Changes to a nanobody against a transcription factor zinc-finger domain-containing protein

The target was a transcription factor zinc-finger domain-containing protein, possibly a single domain of it.

Target sequence: MAELVEDYFADGWRERPLACPCGWEGDSRGMAMELHDAVTDYACPTCGNLLLIVSHPDLAQVRQAAAAGNAEAAGQLAIIEEALARFPPAD

Starting nanobody, numbered sequentially along the chain: DVQLQASGGGSVQAGGSLRLSCVASQNVDNFFYTGWYRQVPGSQRERVALIVKKYIDYAGSVEGRFTISRDNAKNSIYLQMNNLKPEDSAVYYCRARDGNDYWGQGTQVTVSS

In silico complex, binder last:
Amino acid sequence: MAELVEDYFADGWRERPLACPCGWEGDSRGMAMELHDAVTDYACPTCGNLLLIVSHPDLAQVRQAAAAGNAEAAGQLAIIEEALARFPPAD
Amino acid sequence: DVQLQASGGGSVQAGGSLRLSCVASQNVDNFFYTGWYRQVPGSQRERVALIVKKYIDYAGSVEGRFTISRDNAKNSIYLQMNNLKPEDSAVYYCRARDGNDYWGQGTQVTVSS
């Protein structure tokens, strides 16, 4: 197992230097990103090797980060609450 | 000015699959919000799935059957619809927000029994 697993609101993963066996070096900002239901995959932009997996927050985690002063989480929470309230869910 | 172009709708039998696409007209780095909605004539537009950064939510009736995804390199948002049911028949709209609110023109999905 070579890939790292991080929670979205955990500190430090965005800037963490990573290296691919193919010779590429960088951080998550330079990687190929693919969004899935529960995680986002970050892969080497040169060869596609999976280097980093970031777990998506649930609503409780967004609320907790916002309450702790995370400005990104506070902005996200406002958007989520508007989206959930404005249109009924397809049920 | 961002425009959203929805496509991929069509007619399928119950149990079938479709993949909807929504292409943004500009290379907009990251919308803070993207989502899919649907509407049957005479009814209120309903939320199907949404992404806010990495937070994802599904309406209960589609959870486990539909998957929202996003490909930033292609400026595209997708809705993979599996195990389709007649009650999924509707016009599907994509939505994106970056401070402004953008809607696609809609794509028709028709599921026959």

All structures and binding effects described here were computed by prediction, and none was measured in a laboratory.

The model suggested that p.Ile51His/p.Val52Arg/p.Arg95Gln/p.Arg97Lys greatly loosened binding relative to the parent sequence, the best design at each step. In the parent's CDR2, Ile51 had rested on target Leu35, and Val52 on target Gln76, Ile79 and Ile80. Both CDR3 arginines had formed salt bridges with target Glu82. The mutant had no reliable placement. Polar groups on those greasy surfaces may have been costly, but no single change could be blamed.

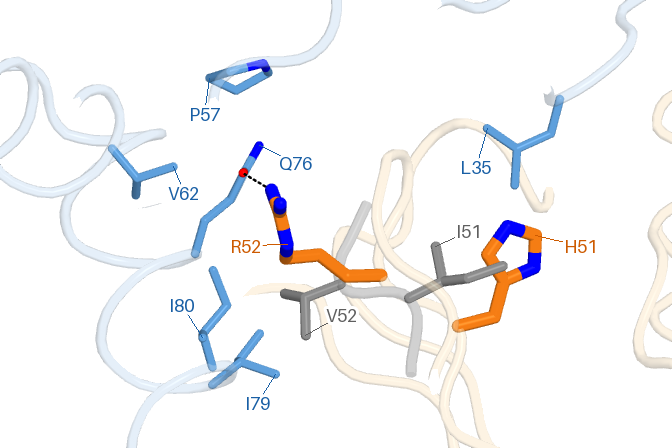
Binder changes p.Val52Arg and p.Ile51His near target Leu35, Gln76, Ile79 and Ile80, with old side chains gray, new ones orange and target residues blue. Throughout, dashed lines are the polar contacts of just the one model drawn; the discussion ignores those that don't recur across predictions.

Given p.Leu50His/p.Val52Ile/p.Lys54Tyr/p.Arg97Lys, the mutant was expected to fall far short of the parent sequence. Binder Leu50 had only grazed target Ala83 and Leu84, whereas Lys54 had lain against target Tyr8, Leu35, Thr40 and His56, with a backbone hydrogen bond to the last. A rigid ring might fit poorly where a flexible lysine had been, although the uncertain complex left all four changes suspect.

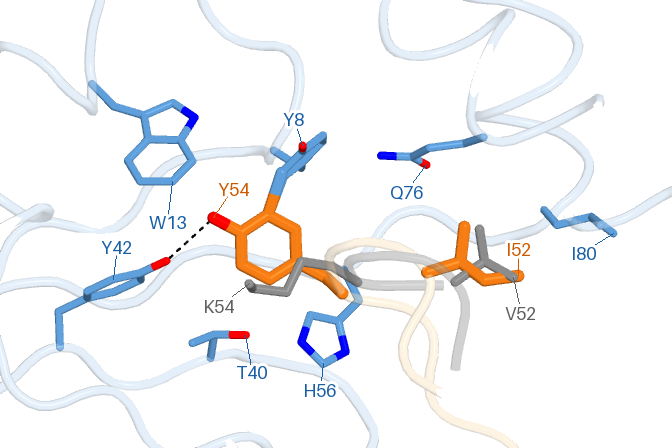
Binder changes p.Lys54Tyr and p.Val52Ile near target Tyr8, Thr40, His56 and Ile80.

The CDR2 pair p.Leu50Phe/p.Tyr58Gly was predicted to weaken binding severely. Binder Tyr58 had leaned on target Asp37 and hydrogen-bonded to it, which a glycine side chain cannot do. Phenylalanine also added bulk beside the target helix bearing Ala83 and Leu84. Either could explain why the mutant found no convincing position.

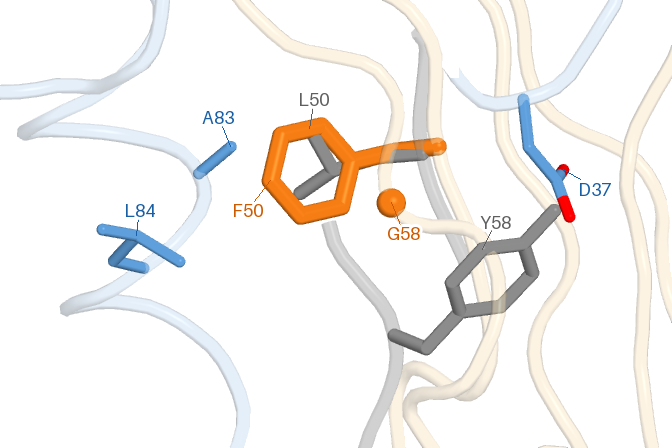
Binder changes p.Leu50Phe and p.Tyr58Gly, overlaid on the parent pose, near target Asp37, Ala83 and Leu84.

On its own, p.Val52Pro lowered predicted binding sharply. The model could no longer dock the binder with confidence. Proline is nonpolar like valine, but it restricts the backbone and lacks an amide hydrogen, so it may have distorted the part of CDR2 that met target Ile79 and Ile80.

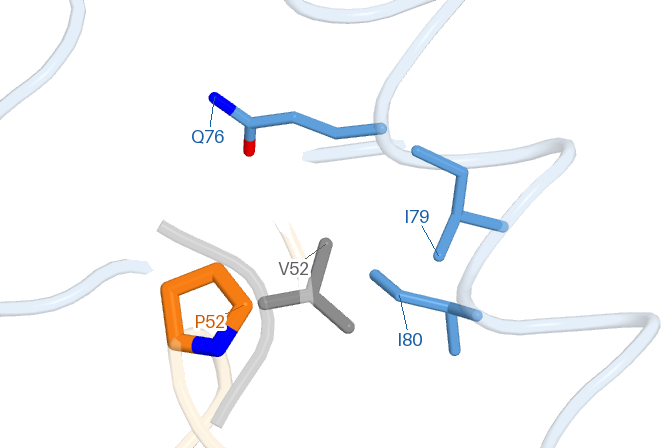
Binder change p.Val52Pro, overlaid on the parent pose, near target Gln76, Ile79 and Ile80.

After p.Ala59Val, computed affinity was about level with the parent sequence. Binder Ala59 had touched Pro89 and Ala90 in the target's C-terminal tail, and valine kept only Pro89. Framework residues Gln44, Arg45 and Glu46 also lost their contacts with the tail, and binder Asp71 approached the like-charged target Glu34. The extra bulk seemed tolerable but brought no benefit, and the change was not kept.

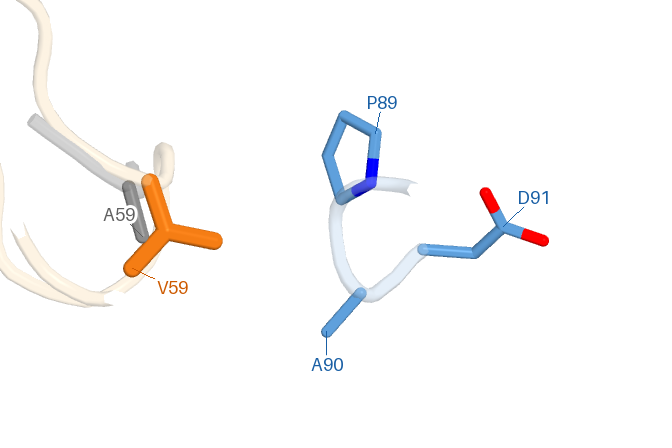
Binder change p.Ala59Val near target Pro89, Ala90 and Asp91.

Mutant p.Arg97Leu behaved in the model as a poorer binder. This CDR3 change removed a salt bridge to target Glu82, and no dependable pose emerged. Leucine offers a carboxylate neither charge nor a hydrogen bond, which suggested that the position needed a polar partner for that glutamate.

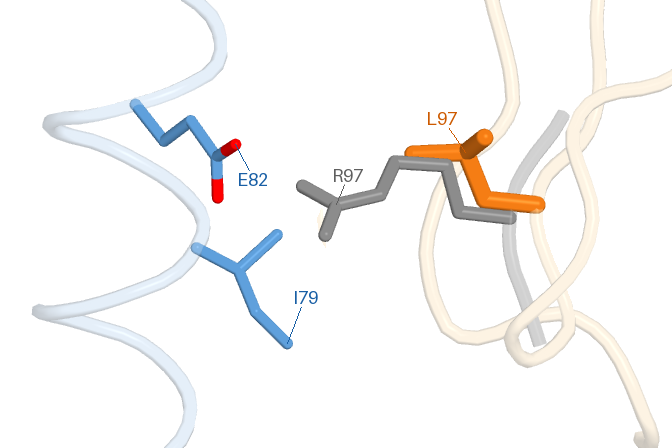
Binder change p.Arg97Leu near target Ile79 and Glu82.

Modeling indicated that p.Val52Thr/p.Tyr58Lys loosened binding. Threonine kept the shape of binder Val52 but brought a hydroxyl to the hydrophobic target Ile79 and Ile80. Lysine could in principle have paired with target Asp37, but the placement was too uncertain to show this, and the two effects could not be separated.

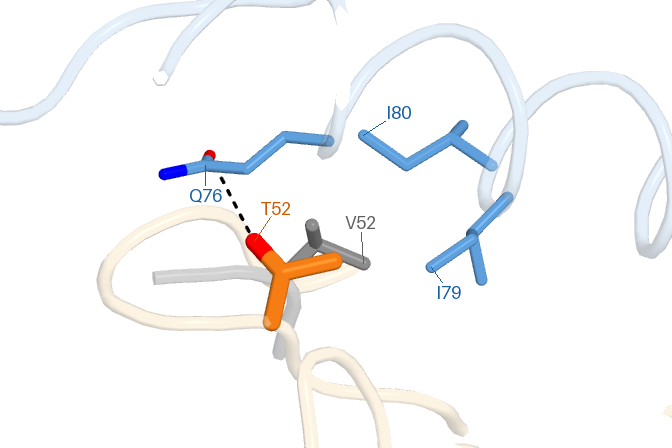
Binder change p.Val52Thr near target Gln76, Ile79 and Ile80.

With p.Lys53Tyr/p.Tyr58Asn, the binder was expected to trail the parent sequence by a wide margin. Its Lys53 had lain along target Gln76. A ring there may have crowded the helix, or the short asparagine may have failed to reach target Asp37. Without a trustworthy complex, both remained conjectures.

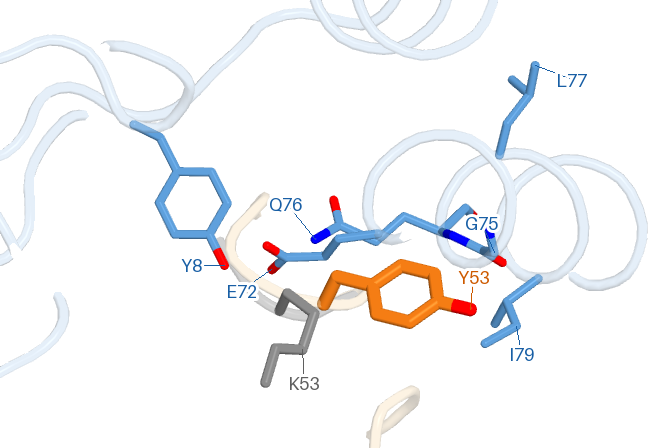
Binder change p.Lys53Tyr, overlaid on the parent pose, near target Glu72, Gly75, Gln76 and Ile79.

The CDR1 and CDR2 changes p.Asp29Ser/p.Tyr33Leu/p.Lys54Arg/p.Ile56Glu were predicted to weaken binding. Binder Asp29 had made no lasting contact, Tyr33 had covered target Ile79 and Ala83, and Ile56 had sat against target Leu35 and Asp37. Lys54 gave way to a larger cation at a closely surrounded site. The mutant's position was unresolved, so the loss belonged to the set as a whole.

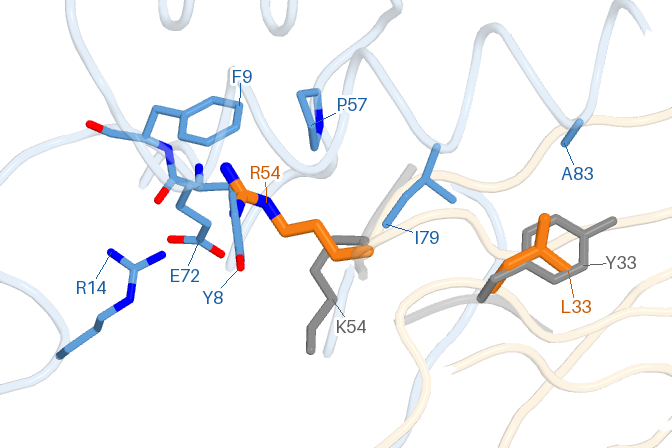
Binder changes p.Lys54Arg and p.Tyr33Leu, overlaid on the parent pose, near target Tyr8, Pro57, Ile79 and Ala83.

Taken alone, p.Ile56Glu reduced computed binding. Again no firm pose resulted. The change removed hydrophobic contact with target Leu35 and probably put one carboxylate next to another, that of target Asp37. It could by itself have accounted for the previous mutant's loss.

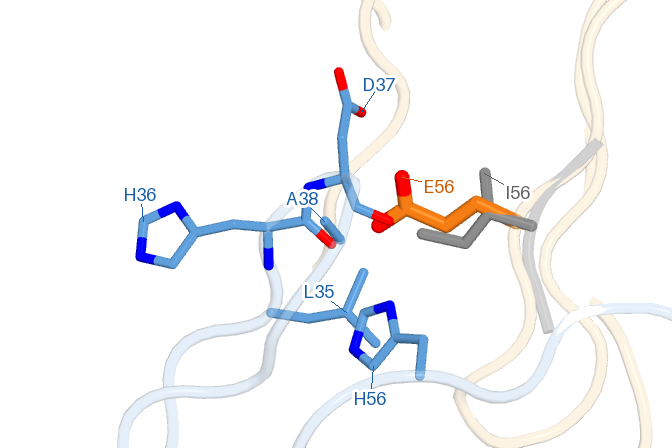
Binder change p.Ile56Glu, overlaid on the parent pose, near target Leu35, Asp37 and His56.

Following p.Tyr55Phe, the binder showed a large loss in predicted affinity. Its Tyr55 had nestled against target Asp58, Leu59 and Ile80, and removing just the hydroxyl left the model unsure of the complex. No hydrogen bond had been identified for that group, so the contacts did not explain the size of the effect.

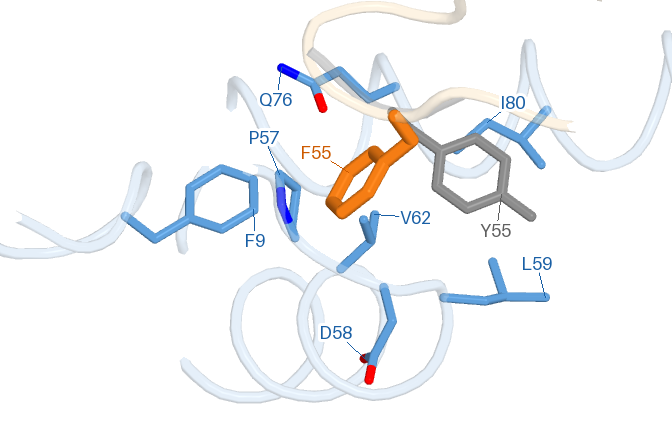
Binder change p.Tyr55Phe, overlaid on the parent pose, near target Asp58, Leu59 and Ile80.

Mutant p.Tyr58Arg was modeled as a much improved binder. A salt bridge to target Asp37 replaced the tyrosine's hydrogen bond. Elsewhere, binder Tyr33 gained a hydrogen bond to target Glu82, and framework Asn72 paired backbone to backbone with target Met33. Binder Val52 lost touch with target Gln76, and binder Glu46 neared the like-charged target Asp91.

Arginine's long reach and broad, charged tip probably suited the aspartate. Lysine here had been tried only alongside p.Val52Thr, so whether charge alone would suffice stayed open. This mutant became the parent sequence.

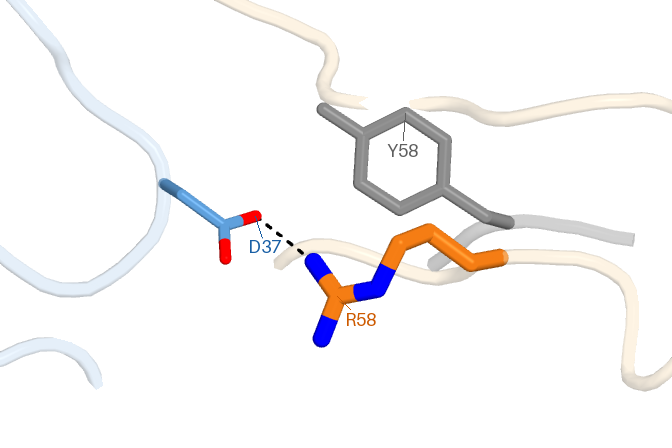
Binder change p.Tyr58Arg beside target Asp37.

The modeled complex suggested that p.Lys54Gln/p.Asp57Asn tightened binding relative to the new parent sequence. Binder Gln54 stayed against target Tyr8, Thr40 and His56, gave up Leu35, and formed hydrogen bonds with target Thr40 and Tyr42. An amide can both donate and accept, which may suit those hydroxyl-bearing residues. Binder Asn57 touched target Leu84 as the aspartate had, now without a charge beside the hydrophobic side chain. Neither change was tested alone, and both were carried forward.

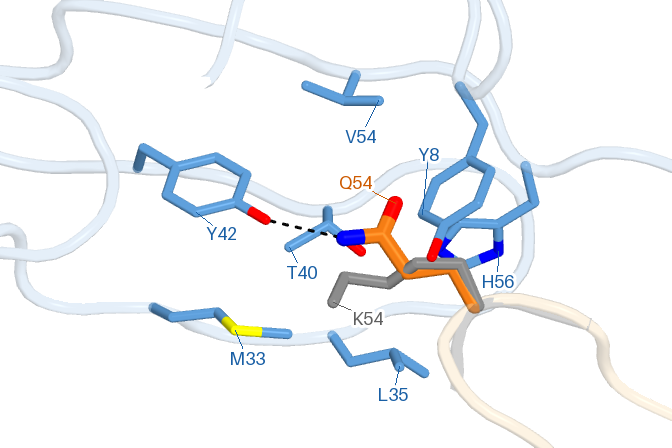
Binder change p.Lys54Gln near target Tyr8, Thr40, Tyr42 and His56.

Given p.Phe32Leu/p.Tyr33Asn/p.Arg95Gly/p.Arg97Tyr, the mutant was expected to surpass the parent sequence. In CDR1, Leu32 kept the contact with target Ile79, while Asn33 retained target Ala83 but lost Ile79 and the hydrogen bond to Glu82. In the parent's CDR3, both arginines had been close to target Arg86, and only Arg97 still bridged to target Glu82. Gly95 made no steady contact, whereas Tyr97 hydrogen-bonded to that glutamate and lay against both it and Arg86.

Binder Gly60 and Ser61 also gained backbone hydrogen bonds to target Asp91. Relief of charge repulsion was a plausible contributor, though the credit could not be divided. All four changes entered the parent sequence.

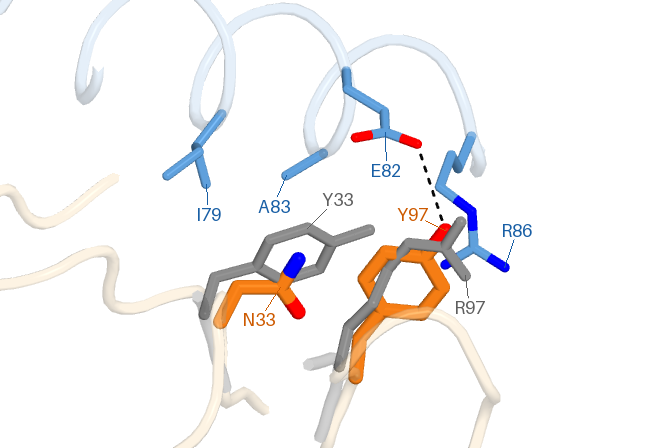
Binder changes p.Tyr33Asn and p.Arg97Tyr near target Ile79, Glu82, Ala83 and Arg86.

The CDR3 reversion p.Tyr97Arg left predicted binding essentially as it was. Arginine restored the salt bridge to target Glu82 and touched target Arg86, but brought like charges together again. Binder Gly60 lost its hydrogen bond to target Asp91. Tyrosine was therefore unlikely to have driven the previous gain by itself. Both residues can donate a hydrogen bond to glutamate, unlike the leucine tried earlier. The parent kept Tyr97.

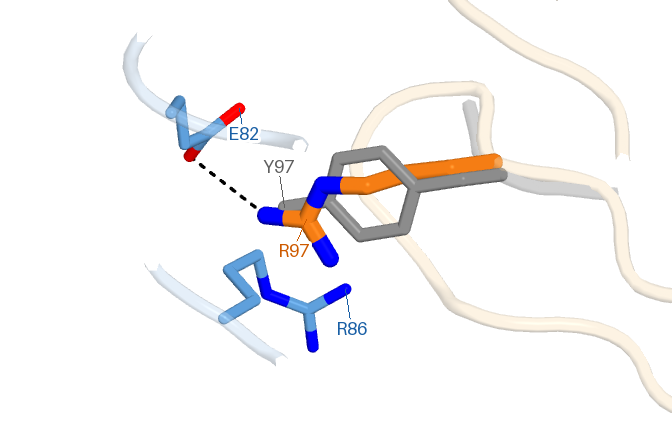
Binder change p.Tyr97Arg near target Glu82 and Arg86.

In CDR2, p.Tyr55Ile/p.Ala59Trp lowered modeled binding steeply. Binder Ile55 kept target Ile80 but exchanged Asp58 and Leu59 for Pro57, Val62 and Gln76. Binder Trp59 met target Leu84 instead of Pro89 and Ala90. Binder Leu50, Gln54 and Asn57 lost target Ala83, His56 and Leu84, respectively. New contacts from binder Arg47 to target Phe87 and Pro88, and from binder Gln54 to target Leu35, evidently did not compensate. The loss fitted the earlier sensitivity of Tyr55, although the bulky tryptophan could also have displaced the loop.

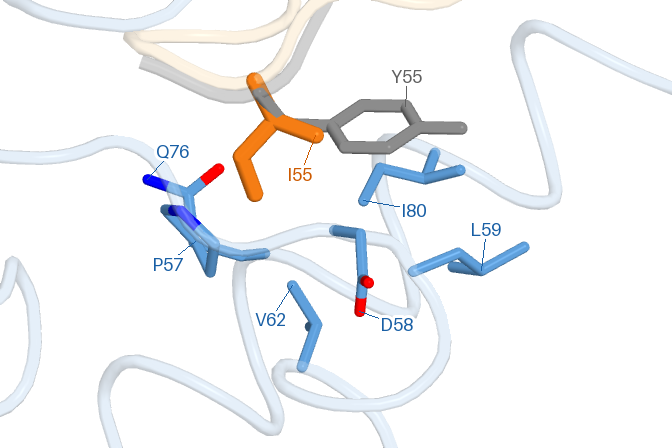
Binder change p.Tyr55Ile near target Pro57, Asp58, Leu59, Val62, Gln76 and Ile80.

The best design overall carried p.Phe32Leu/p.Tyr33Asn/p.Lys54Gln/p.Asp57Asn/p.Tyr58Arg/p.Arg95Gly/p.Arg97Tyr. It was predicted to bind far better than the starting nanobody, and its interface was modeled with confidence.

Final sequence: DVQLQASGGGSVQAGGSLRLSCVASQNVDNFLNTGWYRQVPGSQRERVALIVKQYINRAGSVEGRFTISRDNAKNSIYLQMNNLKPEDSAVYYCGAYDGNDYWGQGTQVTVSS

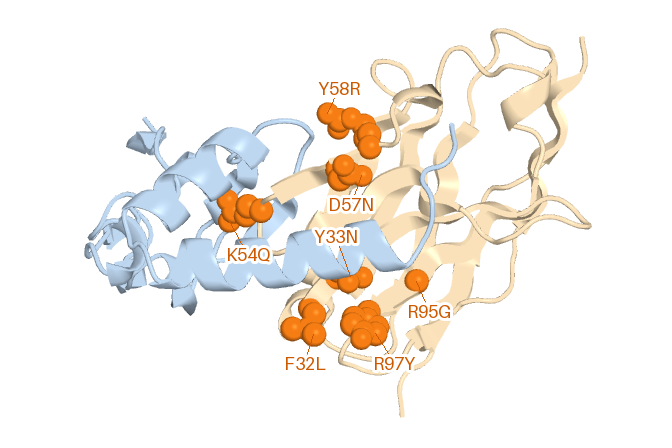
The whole final complex, with the target pale blue, the binder pale orange and side chains that differ from the start shown as orange spheres.

The predictions favored an interface centered on CDR2. The clearest gain came from arginine at binder position 58, facing target Asp37. Tyrosine at 55 and valine at 52 were best left against target Leu59, Ile79 and Ile80, and isoleucine at 51 against target Leu35. Neutral amides were favored as a pair at 54 and 57, the former bonding to target Thr40 and Tyr42. At 97, either tyrosine or arginine served as a polar partner for target Glu82, while binder Asp101 paired with target Arg86. Smaller residues at 32, 33 and 95 were supported only as a group.

The framework also contributed in the model, though it was never varied. Binder Tyr37, Arg45 and Trp103 gathered around target Phe87, and binder Arg47, Gly60 and Ser61 hydrogen-bonded along the target's tail. Binder Arg70 and Asn72 paired with the backbone of target Leu35 and Met33.

The predictions argued against proline at binder position 52, glutamate at 56, leucine at 97 and even so small a change as phenylalanine at 55. Valine at 59 offered nothing over alanine, and rings introduced at 50, 51, 53, 54 or 59 appeared only in combinations with weaker predicted binding.